Mutating an antibody against a Pseudomonas DUF7693 protein

The surface this antibody covers on its target, a DUF7693 domain-containing protein from Pseudomonas, is made mostly of beta strands. It includes an alanine-rich stretch, a loop with adjacent aspartates, and a patch of arginines and histidines. All structures and outcomes here are computed predictions, not measurements, and real binding may differ.

Target sequence: MTATAATVSAREAYQVLKDMALETRVISACAAADDTVSVETDGWRMVLLTQGTVLVGCQHCRSPDGRHGSLDSWQRYGTNPVALMSTWEHAQVERLLSVSQRQLHDTPV

Starting antibody variable domains: VH: QVQLVQSGAEVKKPGASVKVSCKAFGYTSTRRSIHWVRQAPGQGLEWVGWINKKSGETNYAQKFQGRVTMTRDTSISTAYMELSRLRSDDTAVYYCARNKKSVPYFRIWGQGTMVTVSS VL: DIQMTQSPSSVSASVGDRVTIACRASESISFFVNWYQQRPGKAPQLLIYAADFLASGVPSRFSGSGSGTDFTLTINSLQPEDFATYYCQQFLRSSYTFGGGTKLEIK

Structure prediction before any mutation:
Amino acid sequence: MTATAATVSAREAYQVLKDMALETRVISACAAADDTVSVETDGWRMVLLTQGTVLVGCQHCRSPDGRHGSLDSWQRYGTNPVALMSTWEHAQVERLLSVSQRQLHDTPV
Amino acid sequence: QVQLVQSGAEVKKPGASVKVSCKAFGYTSTRRSIHWVRQAPGQGLEWVGWINKKSGETNYAQKFQGRVTMTRDTSISTAYMELSRLRSDDTAVYYCARNKKSVPYFRIWGQGTMVTVSS
Amino acid sequence: DIQMTQSPSSVSASVGDRVTIACRASESISFFVNWYQQRPGKAPQLLIYAADFLASGVPSRFSGSGSGTDFTLTINSLQPEDFATYYCQQFLRSSYTFGGGTKLEIK
């Protein structure tokens, strides 16, 4: 009813992805599992969907203040945060996810 | 709708090998890994390793390096786990598991295969 | 490798109670923790993934929280069907270590 402040919109989730692409938000943790990559950035938690190295969606996210968004709820209103990204933003986030996985996995002794 | 069906129970002697199969039915993706997890009687869950069905890439828990081999046959949607040089403490239920589309973690589990190693 | 320590190893509680189960990682794992429920004689089932996202079909009385090294699973109004053993699992670095489990007994 008045619970609109309890959710993360597709536009807001896209803004987080855009900020990652611009490197104004830094990926602080990253874990890959088959067709997903889980990331933490500025207290945001995102479970991203991939096909190989290609970013294809955002399954779930949670804001630092505890609000959540999901692909199911966003599809009710006709948009997926990843679909809002430019070609450049796609390429940047995909590169940053790949680099972050290597750096976080390749921790020195 | 997606199901993982495992081969039947096995009784083995110490020093032998066992090969457990895990066949996928319904909608499946060969890009998703099949994980193997075991549980000794009255004990907790222990991750054994995974195999990516498309690439054949594997990753084994350190404890099982050198004794476990995971393989697959994509033409029949089946993954296999072979454990060699069996000991009595390998007695356990062995599960295969995978994630479901759009859910990133072990959502779908096989029914388990009891492997008993007894002298 | 990363060790996952669960506490308590068992707990007895009544229907309607609030139960909290803890899991601690030997090093920081951000939010990369899953929770599974295993009923007697059954395969484990995913409850919560990525620390606090409920799996589809899981009742809202279940919740997860935590970050870094300390994580919790909470059941807010215990039901008879919640009699089970609960496991945490880390998924950092493409390995998947489980905690030792917490057995929940309903009085």

Antibody residues carry H: for the heavy chain or L: for the light chain, and are numbered sequentially along each chain. Residues without a prefix, such as histidine H60, belong to the target. Each round mutates the current lead, the best design so far.

Q: What is the predicted verdict on H:R31D + H:R32Y + L:A55F?

A: Detrimental. In CDR-H1, H:R32 forms a salt bridge with D35, whereas the tyrosine here only grazes D34. H:D31 puts a negative charge near the acidic loop, which may repel it. Position L:55 has no lasting target contact before or after. The starting design remains the lead.

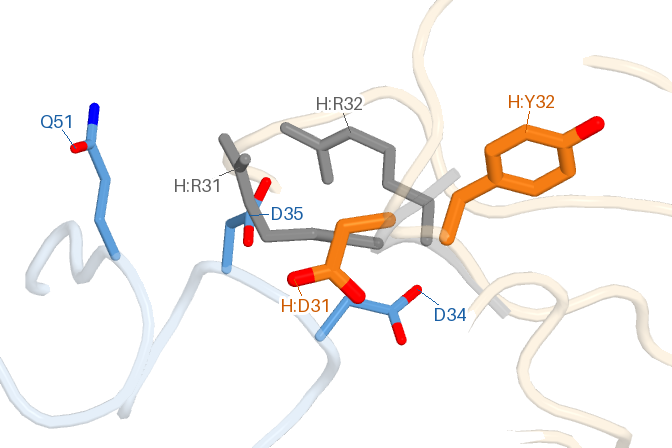
H:R31D + H:R32Y near D34, D35 and Q51, with old side chains in gray, new ones in orange and target residues in blue. Only one of the repeated predictions is pictured each time, with dashes for its possible hydrogen bonds; the description keeps to bonds found in a majority of the models.

Q: Does L:S30R + L:D52G + L:Y96F give better predicted affinity than the current lead has?

A: No, far poorer. The variant cannot be placed reliably on the target, so its contacts are unknown. It gives up the serine that hydrogen-bonds to E40 and the aspartate that forms salt bridges with R45 and R62. These seem likelier losses than L:Y96, which only brushes A32 and A33.

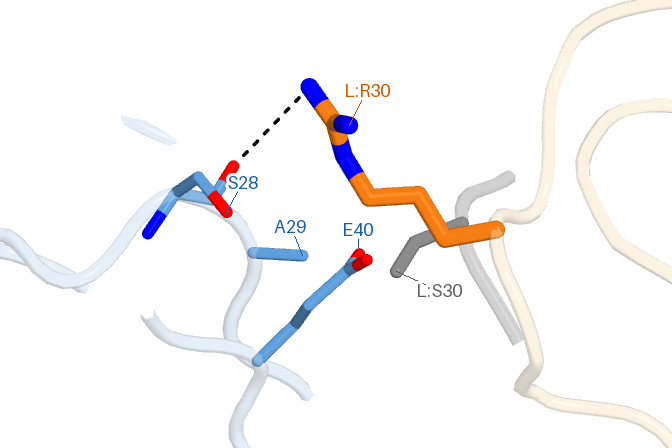
L:S30R shown with S28, A29 and E40.

Q: Will L:A50W + L:L92T + L:S94W let the modelled antibody engage the target more strongly?

A: No, much less strongly, and no dependable binding arrangement emerges. In the lead, these positions make only glancing contact: L:A50 with V47, L:L92 with C30, and L:S94 with A32 and H105. Light contact need not mean spare room, and the tryptophans may be too bulky.

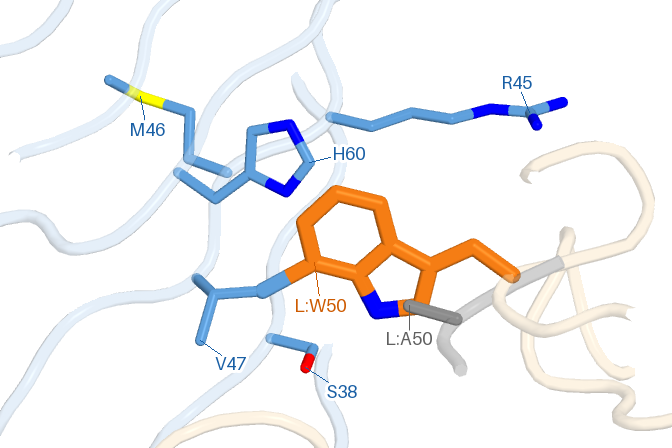
L:A50W shown with S38, R45, M46, V47 and H60.

Q: Is H:Y105L + L:S30K + L:R93G expected to retain, exceed or fall short of the current lead's binding?

A: It falls short. H:Y105's hydrogen bond to S38 gives way to leucine packing on A33, and L:S30's bond to E40 to lysine resting on A29. Despite its charge, the lysine forms no salt bridge with E40. Glycine at L:93 loses most of the contact with H105. Elsewhere, H:S33 releases D34, and new bonds from H:H35 and H:N99 to the acidic loop apparently do not compensate.

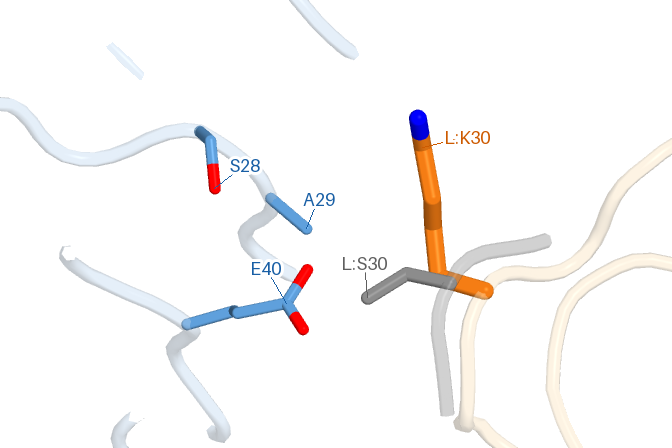
L:S30K shown with S28, A29 and E40.

Q: Assume H:S33Y + L:F32W is introduced. Is binding predicted to drop?

A: Yes, it is predicted to drop. H:S33 hydrogen-bonds to D34, while the tyrosine merely leans on D34 and D35. L:W32 covers the same residues as the phenylalanine: A29, C30, A31 and S38. The antibody shifts, perhaps to accommodate the larger rings, and the backbone bond between L:G66 and R45 disappears.

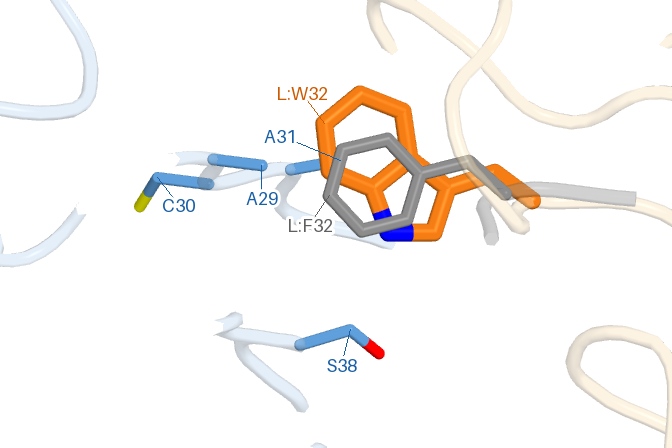
L:F32W shown with A29, C30, A31 and S38.

Q: Is H:R32N + H:S102F + L:S30Y predicted to strengthen or weaken binding?

A: It is predicted to weaken it. Asparagine at H:32 loses the salt bridge to D35, and tyrosine at L:30 exchanges the E40 hydrogen bond for contact with A29. H:F102 packs against the target's L49, which the serine hardly reaches. The added packing seems not to repay the lost polar contacts.

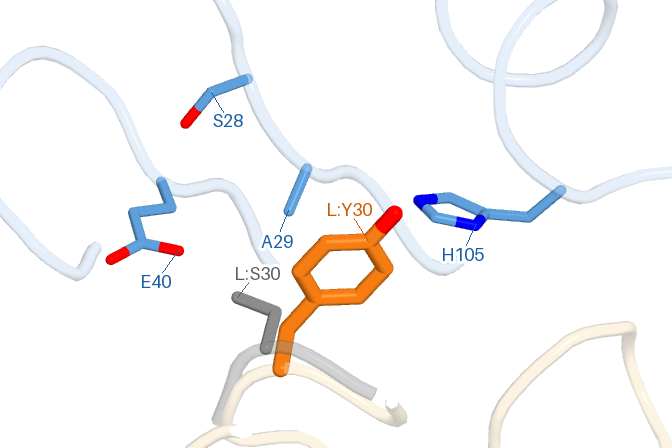
L:S30Y shown with S28, A29, E40 and H105.

Q: What is the computed verdict on L:F53N + L:S94T?

A: Detrimental. The L:F53 ring in CDR-L2 lies against H60, C61 and R62, and asparagine replaces that broad contact with a hydrogen bond to H68. Position L:94 stays at the fringe near H105, so losing the ring is the likelier cause.

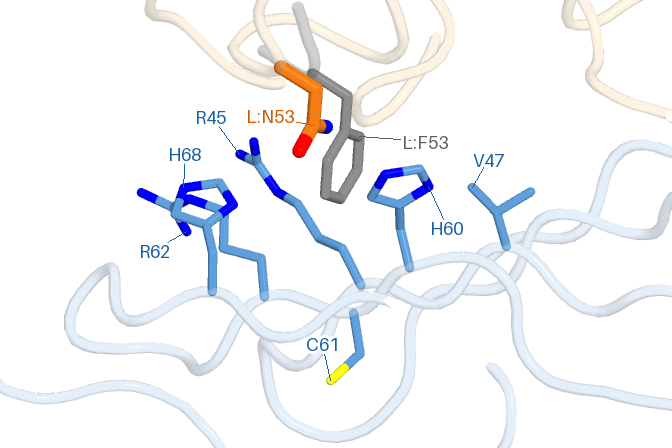
L:F53N shown with H60, C61, R62, H68 and their neighbors.

Q: Does H:S33R + L:A50N + L:F91N improve on the current lead's predicted affinity?

A: No, it is far poorer. H:R33 keeps the backbone bond to D34 but loses the serine's side-chain bond, and no salt bridge replaces it. L:N91 largely gives up the phenylalanine's packing on A31. L:N50 gains a hydrogen bond to S38, but its neighbor L:Y49 stops packing against H60. Any of these changes could contribute.

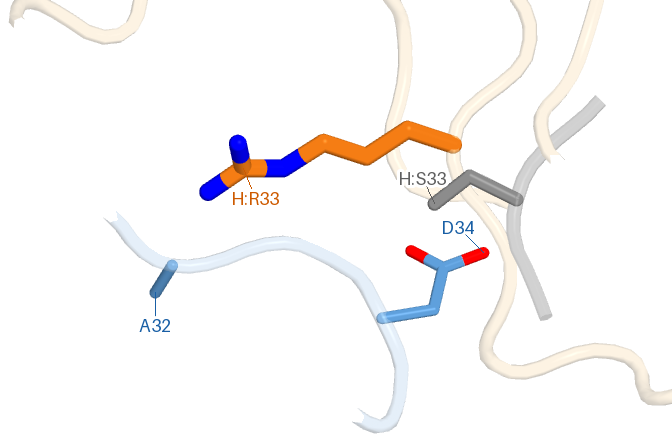
H:S33R shown with A32 and D34.

Q: Will H:R32Y + H:S102G let the antibody engage the target more strongly in the prediction?

A: Yes, more strongly, and this variant becomes the current lead. In place of arginine's salt bridge, H:Y32 lies against D34 and D35 and hydrogen-bonds to D35. In CDR-H3, H:G102 gains a backbone bond to D35, where serine only skims L49 and Q59. The same tyrosine makes little contact in the first round, so its value appears to depend on the accompanying mutations.

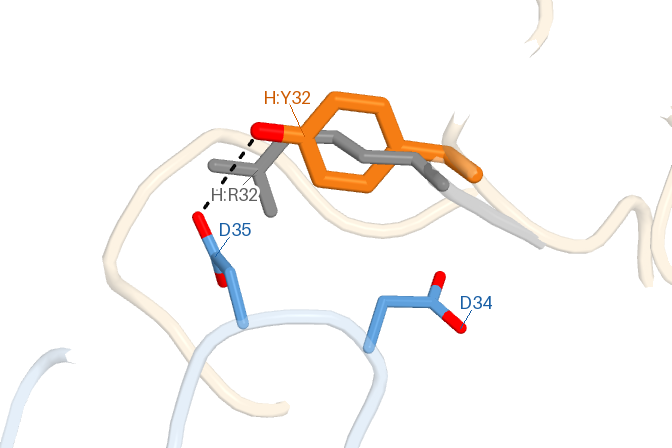
H:R32Y shown with D34 and D35.

Q: Is H:G102V + L:F32A expected to retain, exceed or fall short of the current lead's binding?

A: It falls far short, with no reliable placement on the target. Alanine removes the L:F32 ring that covers A29, C30, A31 and S38, probably leaving a gap. Branched valine may also hinder the backbone bond from H:102 to D35, but this round cannot separate the effects.

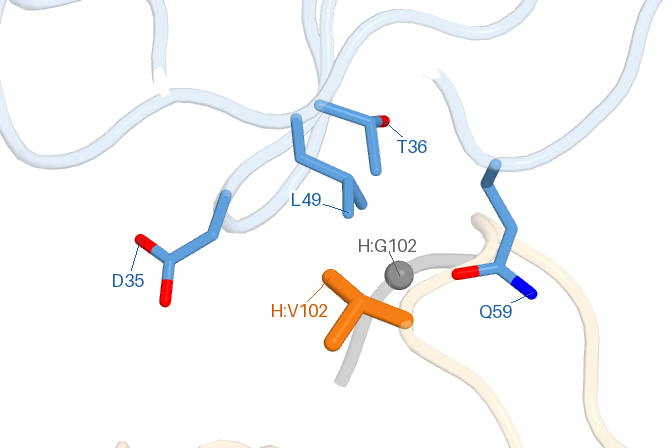
H:G102V shown with D35, T36, L49 and Q59.

Q: Assume L:D52E + L:F53Y + L:F91Y is introduced. Is binding predicted to drop?

A: No, it is predicted to rise, and all three mutations join the lead. The longer L:E52 keeps the salt bridges with R45 and R62 and adds a hydrogen bond to H68. L:Y53 rests on H60 and H68, as the phenylalanine does in the preceding lead. L:Y91 keeps A31 while adding packing and a hydrogen bond at S38, and L:L92 gains a backbone bond to H105. Preserving existing chemistry while adding polar contacts plausibly explains the gain.

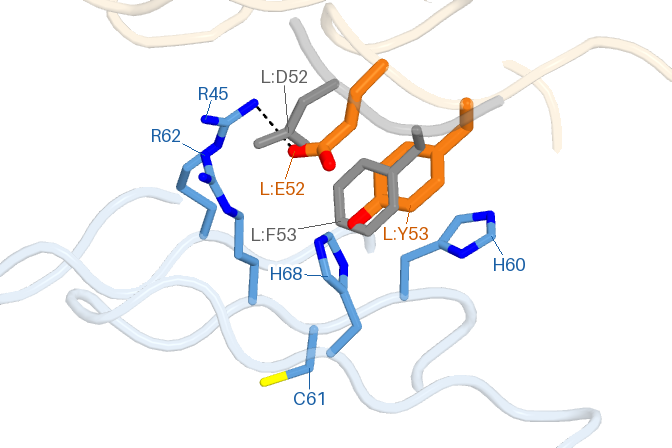
L:D52E + L:F53Y shown with R45, H60, C61, R62 and H68.

Q: Is H:V103T + L:S95P predicted to strengthen or weaken binding?

A: Neither; predicted binding stays about the same. Threonine, similar in shape to valine, makes the same faint contact with D35 and T36. Neither residue at L:95 holds a contact with the target. The lead is unchanged.

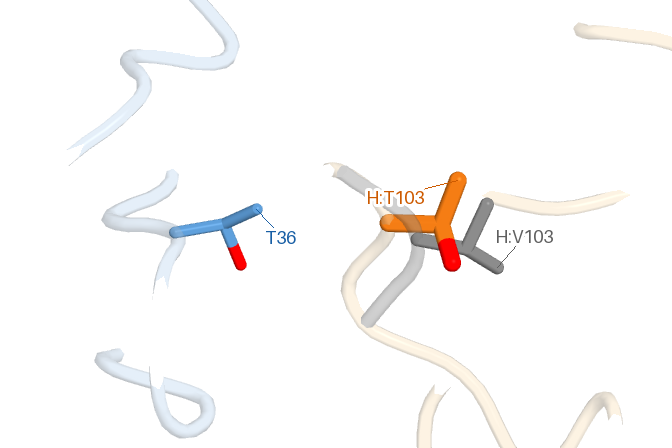
H:V103T shown with T36.

Q: What is the predicted verdict on L:Y49R + L:A51R?

A: Strongly detrimental, and the modelled complex is too uncertain to interpret. In the lead, framework residue L:Y49 both packs against and hydrogen-bonds to H60, while L:A51 sits at the edge of R45. The mutations remove that ring and bring positive charge toward R45 and R62, probably causing repulsion.

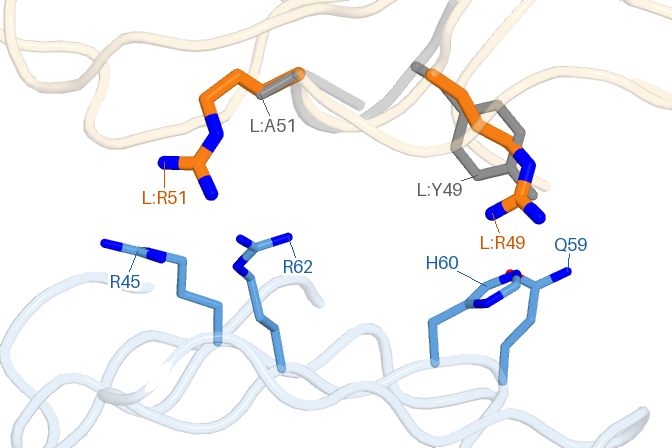
L:Y49R + L:A51R shown with R45, Q59, H60 and R62.

Q: Does H:G102K + L:L92G give better predicted affinity than the current lead has?

A: No, about equal, so the lead stays. H:K102 keeps the backbone bond to D35 and adds contact with the target's L49. L:G92 loses leucine's packing on H105 but keeps the backbone bond to it. The backbone may matter most at both positions, or a gain and a loss may cancel.

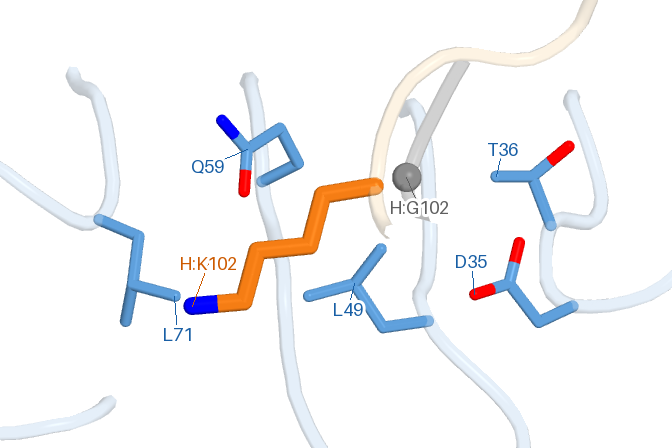
H:G102K shown with D35, T36, L49, Q59 and L71.

Q: Will L:Y49A + L:Y91H let the modelled antibody engage the target more strongly?

A: No, less strongly. Alanine at L:49 loses the tyrosine's hold on H60. Histidine at L:91 scarcely reaches A31 and S38, giving up both packing and the hydrogen bond. The bonds from H:N99 to D34 and from L:L92 to H105 also vanish. At least one of these tyrosines appears important.

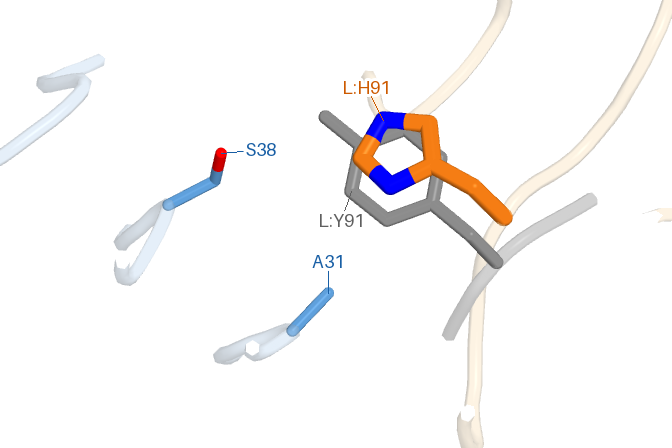
L:Y91H shown with A31 and S38.

Q: Is H:G102N + L:A50Y expected to retain, exceed or fall short of the current lead's binding?

A: It falls short. H:N102 touches D35 but lacks glycine's backbone bond. Where alanine only grazes V47, L:Y50 packs against V47 and H60 and hydrogen-bonds to Q59. However, L:Y49 loses its bond to H60, L:L92 its bond to H105, and L:F31 its packing on E40, suggesting that the new contacts displace established ones.

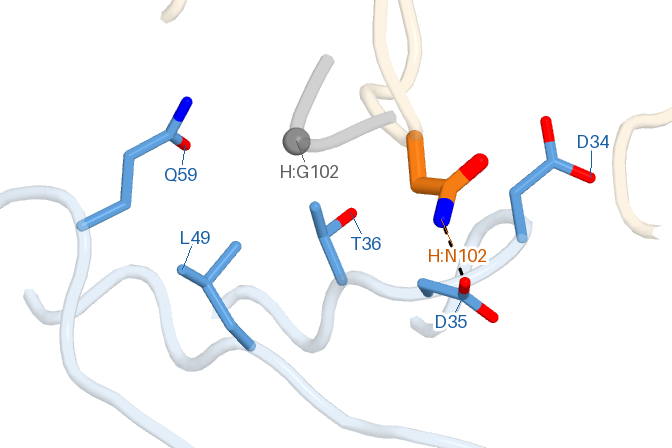
H:G102N shown with D34, D35, T36, L49 and Q59.

The best design overall carries H:R32Y + H:S102G + L:D52E + L:F53Y + L:F91Y. It is predicted to bind far better than the starting design, and its interface is modelled with confidence.

Final sequences: VH: QVQLVQSGAEVKKPGASVKVSCKAFGYTSTRYSIHWVRQAPGQGLEWVGWINKKSGETNYAQKFQGRVTMTRDTSISTAYMELSRLRSDDTAVYYCARNKKGVPYFRIWGQGTMVTVSS VL: DIQMTQSPSSVSASVGDRVTIACRASESISFFVNWYQQRPGKAPQLLIYAAEYLASGVPSRFSGSGSGTDFTLTINSLQPEDFATYYCQQYLRSSYTFGGGTKLEIK

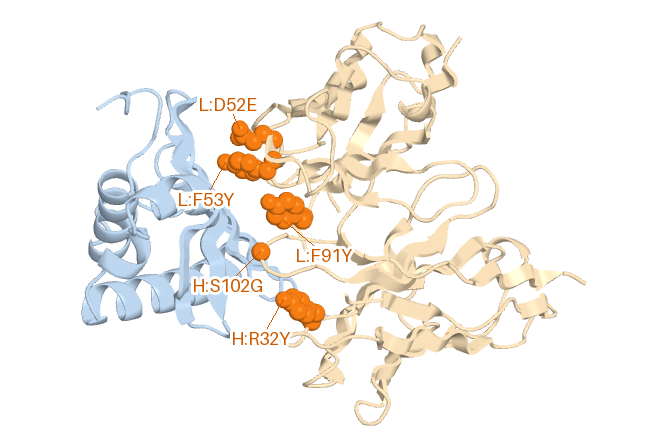
The whole final complex, with the target in pale blue, the antibody in pale orange and side chains that differ from the start as orange spheres.

What does this target want from a binder? Because mutations come in groups, the preferences at single positions are inferences. At the acidic D34 and D35 loop, the predictions favor hydrogen bonding from tyrosine at H:32, serine at H:33, asparagine at H:99 and the backbone at H:102, where glycine or lysine serves. Across the strands, they favor aromatic cover from L:F31, L:F32 and L:Y91, with a small serine at L:30 bonding to E40. At the arginine and histidine patch, they favor an acid at L:52 and rings at L:49 and L:53, with glutamate and tyrosines in the best combination. L:L92 and L:R93 hold the edge at H105.

The predictions disfavor enlarging L:S30, L:A50 or H:S33, stripping the rings from L:32, L:49, L:53 or L:91, and placing like charge beside either charged patch. Overall, they favor modest changes that keep existing packing and add hydrogen bonds over bulk gained at the expense of polar contacts.